Mutating an antibody Fv against an Arm DNA-binding domain-containing protein

The target is an Arm DNA-binding domain-containing protein from Sphingobacteriaceae: MEQEKRSTFKLLFYLKKNEPKKNGNVPVMGRITIDGIPKSFSTKLDINPNNWDLKHGRVLGKSAQALGTNLKLDNIRVRINKIYDDMLKDEGFATAQKVKLSFLGVGVMDDAILKVFKEQNEDFEKMVTSRPVGR

The starting Fv, with its heavy chain (HC) and light chain (LC) each numbered sequentially: VH: EVQLVQSGAEVKKPGSSVKVSCKASGGTFSSSNISWVRQAPGQGLEWMGVIIVAYRIANYAQKFQGRVTITADESTSTAYMELSSLRSEDTAVYYCARGFYFVFLLTSWGQGTLVTVSS VL: NFMLTQPHSVSESPGKTVTISCTRSSGSIESNSVQWYQQRPGSAPTTVIYENDLRSSGVPDRFSGSIDSSSNSASLTISGLKTEDEADYYCQSSEIRTLLVVFGGGTKLTVL

Folding the sequences together gives this model.
């Protein structure tokens, strides 16, 4: 039987060991690969490289830091999988670039919206939206 | 896959307003960004603005700032574009077009709505 | 904000190759993905190229896209021209942080 060919999706977490921080931790990166094309992004997390499981892309051990970091990695994985699945359903195709931009763009917009609520000024409202803000 | 169906053609007088609808079917409407793009007879595509549906945040091209309002109603999966203070040069075909979240590749386009502004 | 500039028209004979340019006025052409849309008379635009050089489903491989950092431009190349390729072509890019979408002025392709 011929092997069925279809779109592929993979998400890996890995360490950027060539950029250590002063405390010896290294950044944790994500890599989205769709149809053999990879795109990397920063998770904004860092970890002691001696505590990293290379094979599973997770933090070793049961410390509060290990469990907390792995929870954040799991949340990133859930968000990216949902974006990928919704993209396939809605558009019929996906690329690693589109999934990466969607994931990062959501984070940027959430930060911008939070900042608007805290500052509440006319100049920012004109930049983000032109309609009157309801009360 | 998402399909976009727009409201019918309109004839308007100068100084009035027009509101064009764009109903989405298929997909997840809240994942949409909806752009409005117009095309005057014999002219190119002119982007008017976009709404990010999930956040109800819109941005407009500077040329249309103050005259255009783009909104979305998630309960009906419909986006709207309202253009006020109409002039004869606003005579055009108005398109809605959909991208995904913050990716402005416009993969789905409505059929277009002709708006004619004449005395 | 930035502009995308295209030639107003290009023409070429069937079987030949044409290239349509799209020059970005400020900022790098590499900053955001470039799309190319085809529009036939009386129809809505359709995507032919996205992410600079990827073909949409059903688009023949004689359509190709590229970018050139040194000239700060994108290009749509159509080889083996057919009369059915006669259309208007638009390049498009964006700025995510400012929610800005920019179209080029469009290029009328005539196949003589």
């Amino acid at each position: 039987m011929e092997q069925e060919k279809r779109s592929t999706f993979k998400l890996l977490f890995y360490l950027k060991k060539n950029e250590p921080k002063k405390n010896g931790n290294v950044p944790v990166m994500g890599r989205i690969t769709i149809d053999g094309i990879p795109k990397s992004f920063s998770t904004k997390l860092d970890i002691n490289p001696n505590n990293w499981d290379l094979k599973h892309g997770r933090v070793l051990g049961k410390s509060a830091q290990a469990l907390g970091t792995n929870l954040k990695l799991d949340n990133i994985r859930v968000r990216i999988n949902k974006i990928y699945d919704d993209m396939l359903k809605d558009e019929g195709f996906a690329t690693a670039q589109k999934v990466k931009l969607s994931f990062l763009g959501v984070g940027v917009m959430d930060d911008a919206i939070l900042k608007v609520f805290k500052e509440q000024n006319e100049d920012f409202e004109k930049m983000v939206t032109s309609r009157p803000v309801g009360r | 896959e998402v399909q976009l169906v727009q409201s019918g053609a309109e004839v308007k007088k100068p100084g009035s307003s027009v509101k064009v609808s764009c109903k989405a079917s298929g997909g997840t409407f809240s994942s949409s960004n909806i752009s409005w793009v117009r095309q005057a007879p014999g002219q190119g595509l002119e982007w008017m603005g976009v709404i990010i549906v999930a956040y109800r945040i819109a941005n407009y091209a500077q040329k249309f700032q103050g005259r255009v309002t783009i909104t979305a109603d998630e309960s009906t999966s419909t986006a709207y574009m309202e253009l006020s203070s109409l002039r004869s040069e606003d005579t055009a075909v108005y398109y809605c077009a959909r991208g995904f979240y913050f990716v402005f590749l416009l993969t789905s386009w409505g059929q277009g709505t002709l708006v004619t502004v004449s005395s | 904000n930035f502009m995308l500039t295209q030639p107003h028209s290009v023409s070429e004979s069937p079987g030949k190759t044409v290239t349509i340019s799209c020059t970005r006025s400020s900022g790098s052409i590499e900053s955001n993905s470039v799309q190319w849309y085809q529009q036939r008379p009386g129809s809505a635009p359709t995507t032919v190229i996205y992410e600079n050089d990827l073909r949409s489903s059903g688009v023949p491989d004689r359509f190709s896209g590229s970018i050139d950092s040194s000239s700060n431009s994108a290009s749509l190349t159509i080889s083996g021209l057919k009369t059915e390729d006669e259309a208007d072509y638009y390049c498009q890019s964006s700025e995510i942080r400012t929610l800005l979408v920019v179209f080029g002025g469009g290029t009328k392709l005539t196949v003589l």

All structures and effects on binding described here are computed predictions, and none comes from an experiment.

1. HC p.Gly27Thr/p.Phe100Leu is predicted to be harmful relative to the starting design. HC Phe100, in CDR-H3, lies against target Asp86, Met87, Asp90 and Glu91, while HC Gly27, in CDR-H1, only grazes Asp90. The variant cannot be placed reliably on the target, so its new contacts are unknown. Leucine may cover this patch less well than an aromatic ring, but replacing the flexible glycine could also matter.

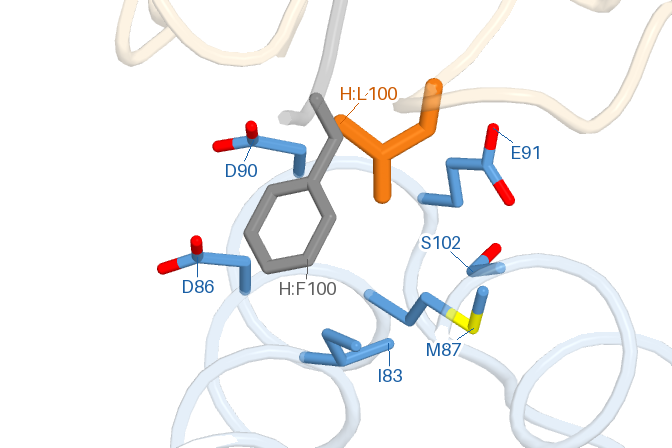
HC p.Phe100Leu beside target Asp86, Met87, Asp90 and Glu91, with the old side chain gray, the new one orange and target residues blue. Throughout, dashed lines are the polar contacts of just the one model drawn; some don't hold up in repeat predictions, and the text doesn't count them.

2. HC p.Thr107Arg also comes out as harmful in the prediction. In the starting design, this CDR-H3 threonine hydrogen-bonds to target Glu91 and rests against both Glu91 and Phe93. Arginine looks like a natural partner for a glutamate, yet no dependable binding arrangement emerges. Its much longer side chain may be hard to accommodate in these surroundings, and the starting design stays in place.

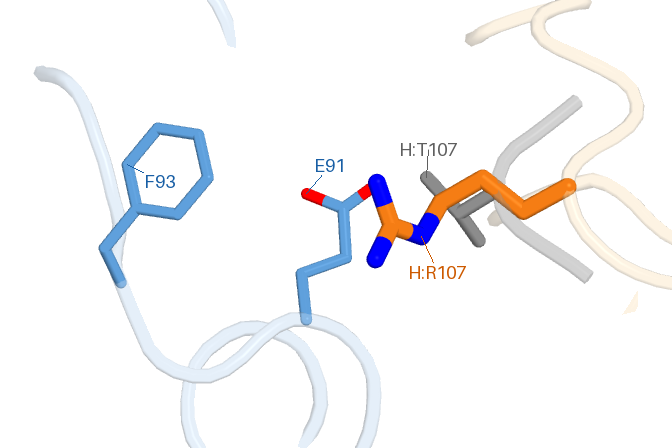
HC p.Thr107Arg with target Glu91 and Phe93.

3. HC p.Ser31Asn is predicted to be very helpful. The serine in CDR-H1 only brushes target Asp86 and Asp90, whereas asparagine forms a hydrogen bond to Asp90. Its amide reaches farther than a serine hydroxyl, which probably brings a donor within range of the carboxylate on this target helix. The mutation is carried forward, and the variant becomes the best design so far.

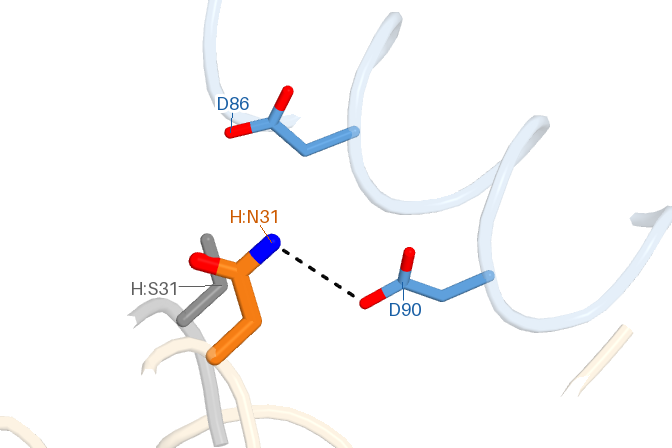
HC p.Ser31Asn next to target Asp86 and Asp90.

4. For HC p.Gly99Val/p.Phe102Met, the predicted effect is very harmful. Both positions are in CDR-H3, where HC Gly99 scarcely meets target Glu91 and HC Phe102 covers target Gly105, Val106 and Met109. The variant's position on the target is too uncertain to read contacts from. A branched valine could distort the loop, or a flexible methionine could be a poor substitute for the flat ring.

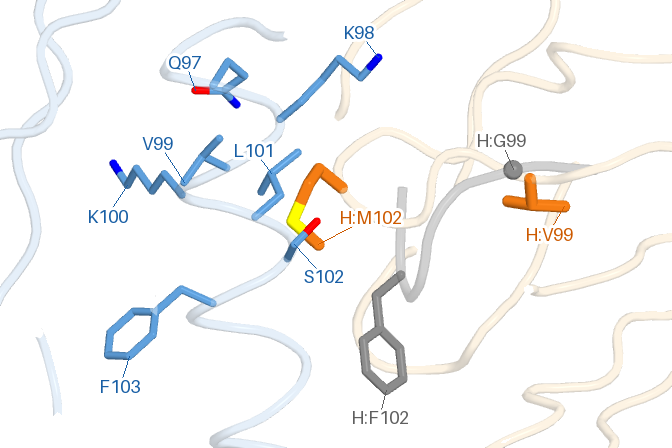
HC p.Gly99Val/p.Phe102Met overlaid on the earlier design's pose, with target Gln97 through Phe103.

5. HC p.Ser32Arg/p.Val103Thr is expected to be very harmful. HC Ser32, in CDR-H1, has no lasting target contact, and arginine there gains a salt bridge to target Glu91. In CDR-H3, HC Val103 touches target Lys98, while threonine touches Leu101 instead. The binder shifts, HC Asn31 trades its hydrogen bond from target Asp90 to Asp86, and HC Tyr55 leaves target Met109. The new salt bridge apparently cannot make up for the other changes.

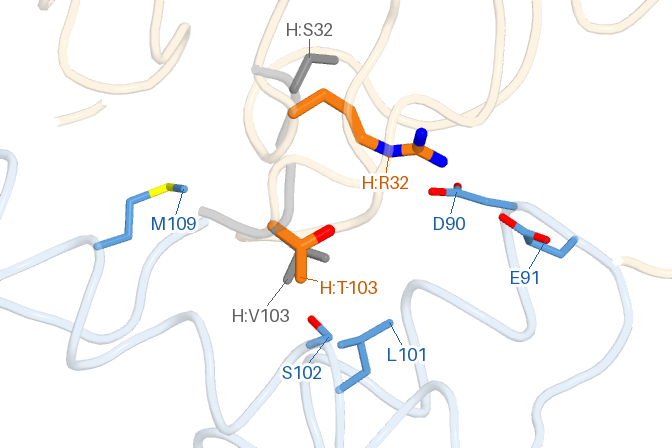
HC p.Ser32Arg/p.Val103Thr with the old binder overlaid on the new pose, showing target Asp90, Glu91, Leu101 and Met109.

6. On its own, HC p.Phe102His is predicted to be very harmful. Histidine meets the same target residues as phenylalanine: Gly105, Val106 and Met109. The pose moves, however, adding some contacts while separating HC Thr107 from target Phe93 and HC Glu1 from target Glu91. A likely explanation is that this nonpolar stretch of helix gives a polar imidazole little in return for shedding water. Keeping the same neighbors does not ensure suitable chemistry.

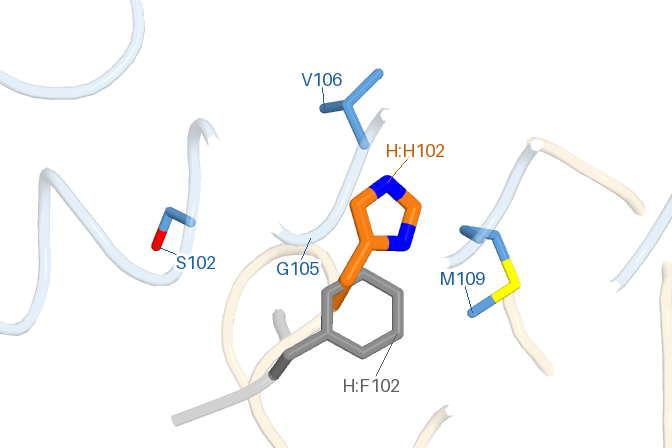
HC p.Phe102His against target Ser102, Gly105, Val106 and Met109.

7. The prediction marks HC p.Asn31Pro/p.Val103Ile as very harmful. In the best design so far, HC Asn31 hydrogen-bonds to target Asp90 and HC Val103 leans on target Lys98, but the variant yields no trustworthy complex to compare. Proline cannot donate that hydrogen bond and restricts the backbone, while isoleucine adds bulk to CDR-H3. Either mutation could contribute.

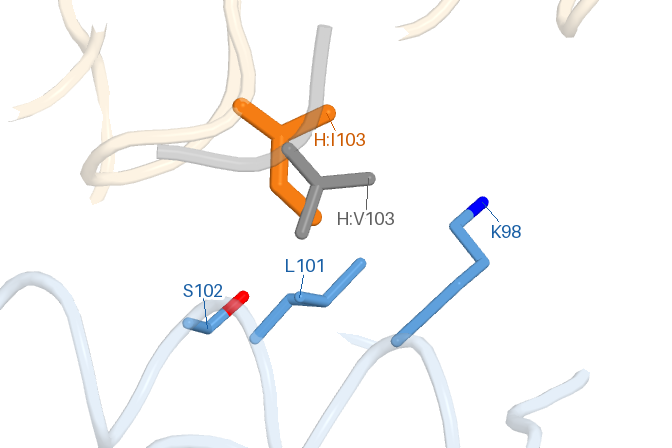
HC p.Val103Ile near target Lys98, Leu101 and Ser102.

8. HC p.Ala54Pro with LC p.Leu54Tyr is predicted to be harmful. HC position 54, in CDR-H2, makes no consistent target contact with either side chain. In CDR-L2, LC Leu54 just skims target Thr95, and the larger tyrosine reaches target Ile37. Meanwhile, HC Glu1 loses target Glu91 and HC Thr107 loses target Phe93. Those losses, or strain from the proline, may outweigh the new contact, but the contacts do not settle the cause.

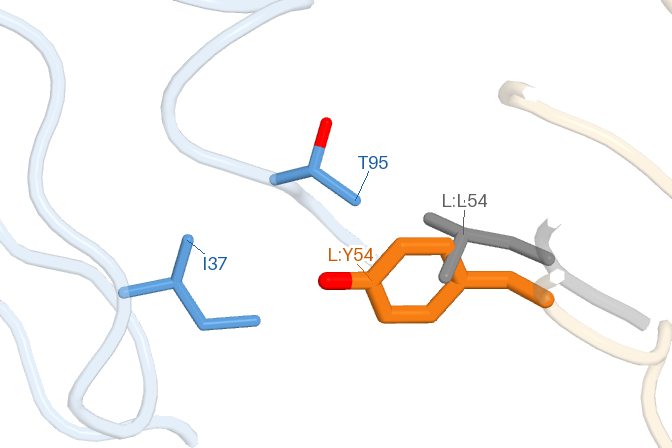
LC p.Leu54Tyr with target Ile37 and Thr95.

9. Combining HC p.Phe100Tyr with LC p.Tyr50Gln is computed to be very harmful. HC Tyr100 stays against target Asp86, Met87 and Asp90 and adds hydrogen bonds to the backbone of Ile83 and Met87. In the framework, LC Tyr50 lies against target Phe93, whereas glutamine hydrogen-bonds to target Lys98. The binder moves, and HC Thr107 also loses Phe93. Uncovering this aromatic target residue may cost more than the polar contacts return, though neither mutation is tested alone.

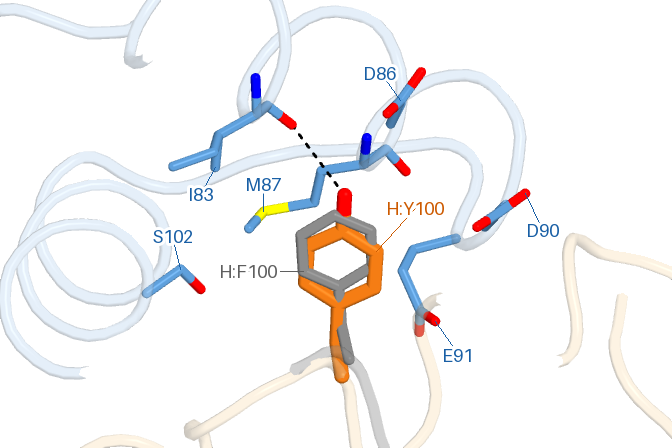
HC p.Phe100Tyr among target Ile83, Asp86, Met87 and Asp90.

10. HC p.Val103Ile plus LC p.Glu51Met is predicted to be harmful. LC Glu51, in CDR-L2, hydrogen-bonds to target Thr95 and touches Thr95 and Gln97. Methionine gives up that bond and settles against target Lys98 and Leu101, while HC position 103 moves from target Lys98 to Leu101 and Ser102 in a shifted pose. The glutamate may serve as a polar anchor that nonpolar contact cannot replace, although the larger isoleucine could share responsibility.

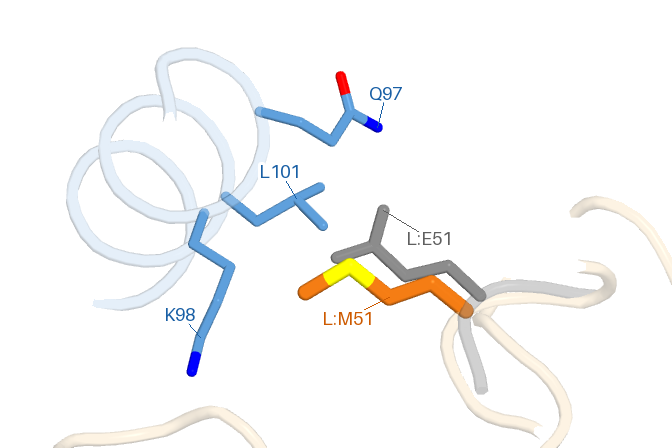
LC p.Glu51Met with the old binder overlaid on the new pose, showing target Gln97, Lys98 and Leu101.

11. HC p.Phe100Trp/p.Thr107Arg is predicted to be helpful. Tryptophan spans target Ile83, Asp86, Met87, Asp90 and Glu91 and hydrogen-bonds to Asp90, as suits a broad ring with an NH donor. Arginine forms a salt bridge with target Glu91, hydrogen-bonds to its backbone and keeps contact with Phe93. As the pose adjusts, HC Arg98 also pairs with Glu91. The same arginine is unfavorable in variant 2, so its effect may depend on HC Trp100 or Asn31, or the tryptophan may outweigh its cost. Both mutations join the best design so far.

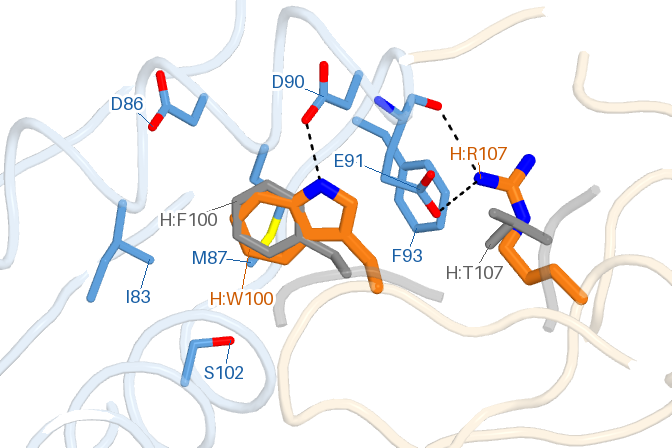
HC p.Phe100Trp/p.Thr107Arg with target Ile83, Asp86, Met87, Asp90, Glu91 and Phe93.

12. HC p.Tyr55Asn/p.Phe102His has a very harmful predicted effect. HC Tyr55, in CDR-H2, rests on target Met109, and HC Phe102 now covers target Ser102, Gly105, Val106 and Met109. With both replaced by smaller, more polar residues, the model cannot settle on a complex. This agrees with variant 6 in suggesting that the patch needs nonpolar cover, but leaves the asparagine's own effect unknown.

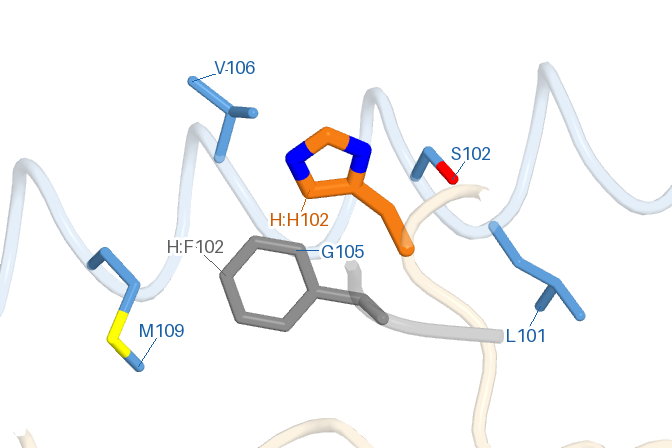
HC p.Phe102His overlaid on the earlier design's pose, with target Ser102, Gly105, Val106 and Met109.

13. HC p.Trp100Phe together with LC p.Glu51Ser is predicted to be very harmful. Phenylalanine retains much of the tryptophan's footprint but loses target Ile83 and the hydrogen bond to Asp90. LC Glu51 by now has a salt bridge to target Lys98 as well as its contacts with Thr95 and Gln97, and the short, neutral serine maintains none of these. Weakening two separate parts of the interface plausibly explains the size of the effect.

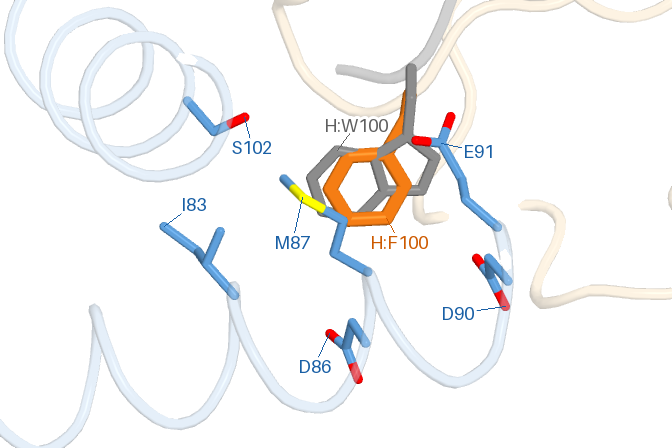
HC p.Trp100Phe beside target Ile83, Asp86, Met87, Asp90 and Glu91.

14. With HC p.Asn31Lys/p.Arg107Tyr, the expected result is very harmful. The mutations remove the asparagine that bonds to target Asp90 and the arginine that holds target Glu91 and touches Phe93. No reliable placement shows what the replacements do. Tyrosine cannot preserve the salt bridge, and lysine, despite its complementary charge, may be too long or mobile to stand in for asparagine.

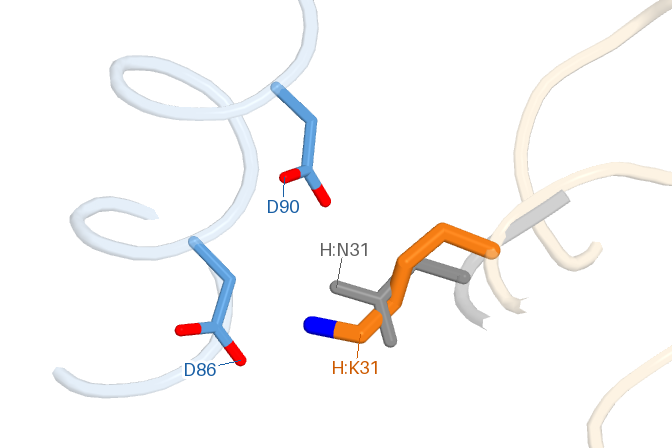
HC p.Asn31Lys near target Asp86 and Asp90.

15. LC p.Ser33Asp/p.Ile96Leu is helpful, according to the prediction. In CDR-L1, aspartate keeps the serine's hydrogen bond to target Gln97 and also fits against that residue. In CDR-L3, isoleucine touches target Leu101, while leucine, which branches farther from the backbone, meets Leu104 and Gly105 a helical turn along. LC Tyr50 also gains contact with target Lys98. A closer light-chain fit seems likely, though neither mutation can be credited alone. Both are carried into the best design so far.

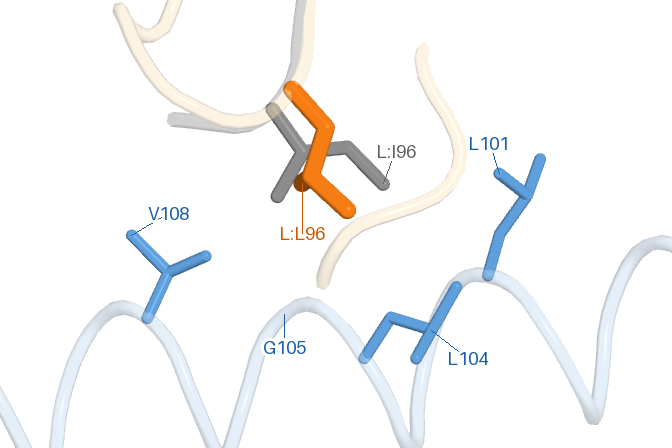
LC p.Ile96Leu with target Leu101, Leu104, Gly105 and Val108.

16. HC p.Trp100Phe/p.Arg107Ser is predicted to be harmful. Phenylalanine again gives up target Ile83 and the hydrogen bond to Asp90. Serine still hydrogen-bonds to target Glu91, but lacks the arginine's salt bridge and its contact with Phe93. HC Arg98 gains a salt bridge to target Asp90, which is apparently not enough to compensate for the smaller side chains, and neither mutation is kept.

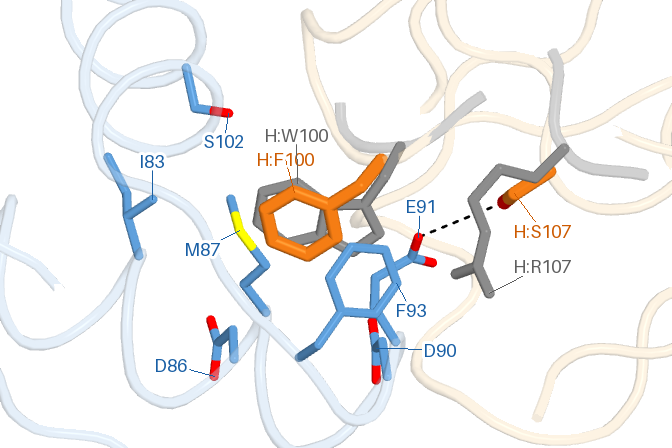
HC p.Trp100Phe/p.Arg107Ser among target Ile83, Asp86, Met87, Asp90, Glu91 and Phe93.

The best design overall is variant 15, which carries HC p.Ser31Asn/p.Phe100Trp/p.Thr107Arg and LC p.Ser33Asp/p.Ile96Leu. Together these mutations are predicted to be very helpful relative to the start, and the interface is modelled with confidence.

Its sequence is: VH: EVQLVQSGAEVKKPGSSVKVSCKASGGTFSNSNISWVRQAPGQGLEWMGVIIVAYRIANYAQKFQGRVTITADESTSTAYMELSSLRSEDTAVYYCARGWYFVFLLRSWGQGTLVTVSS VL: NFMLTQPHSVSESPGKTVTISCTRSSGSIESNDVQWYQQRPGSAPTTVIYENDLRSSGVPDRFSGSIDSSSNSASLTISGLKTEDEADYYCQSSELRTLLVVFGGGTKLTVL

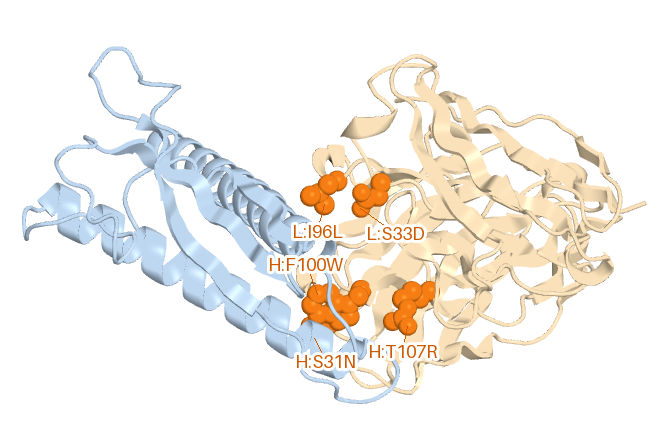
The whole final complex, with the target pale blue, the binder pale orange and side chains that differ from the start as orange spheres.

Around target Asp90 and Glu91, the predictions favor well-placed hydrogen-bond donors and a broad aromatic ring. Asparagine at HC 31 has the clearest support because it is tested alone. Tryptophan at HC 100 and arginine at HC 107 are favored as a pair, covering the target from Ile83 to Phe93. Positive charge is not sufficient by itself: arginine at HC 107 fares poorly in the starting design, as do the variants containing HC Arg32 or Lys31.

Along the target helix bearing Gly105, Val106 and Met109, the predictions favor nonpolar cover, above all phenylalanine at HC 102, accompanied by HC Tyr55 and LC Leu96. Near target Phe93 through Lys98, the favored design uses aromatic LC Tyr50, compact HC Val103 and acidic LC Glu51 and Asp33, although the evidence for these comes from paired mutations. The predictions argue against a polar ring at HC 102, and suggest caution with prolines in CDR-H1 and CDR-H2, with replacing HC Gly27 or Gly99, and with new polar contacts that come at the expense of existing packing.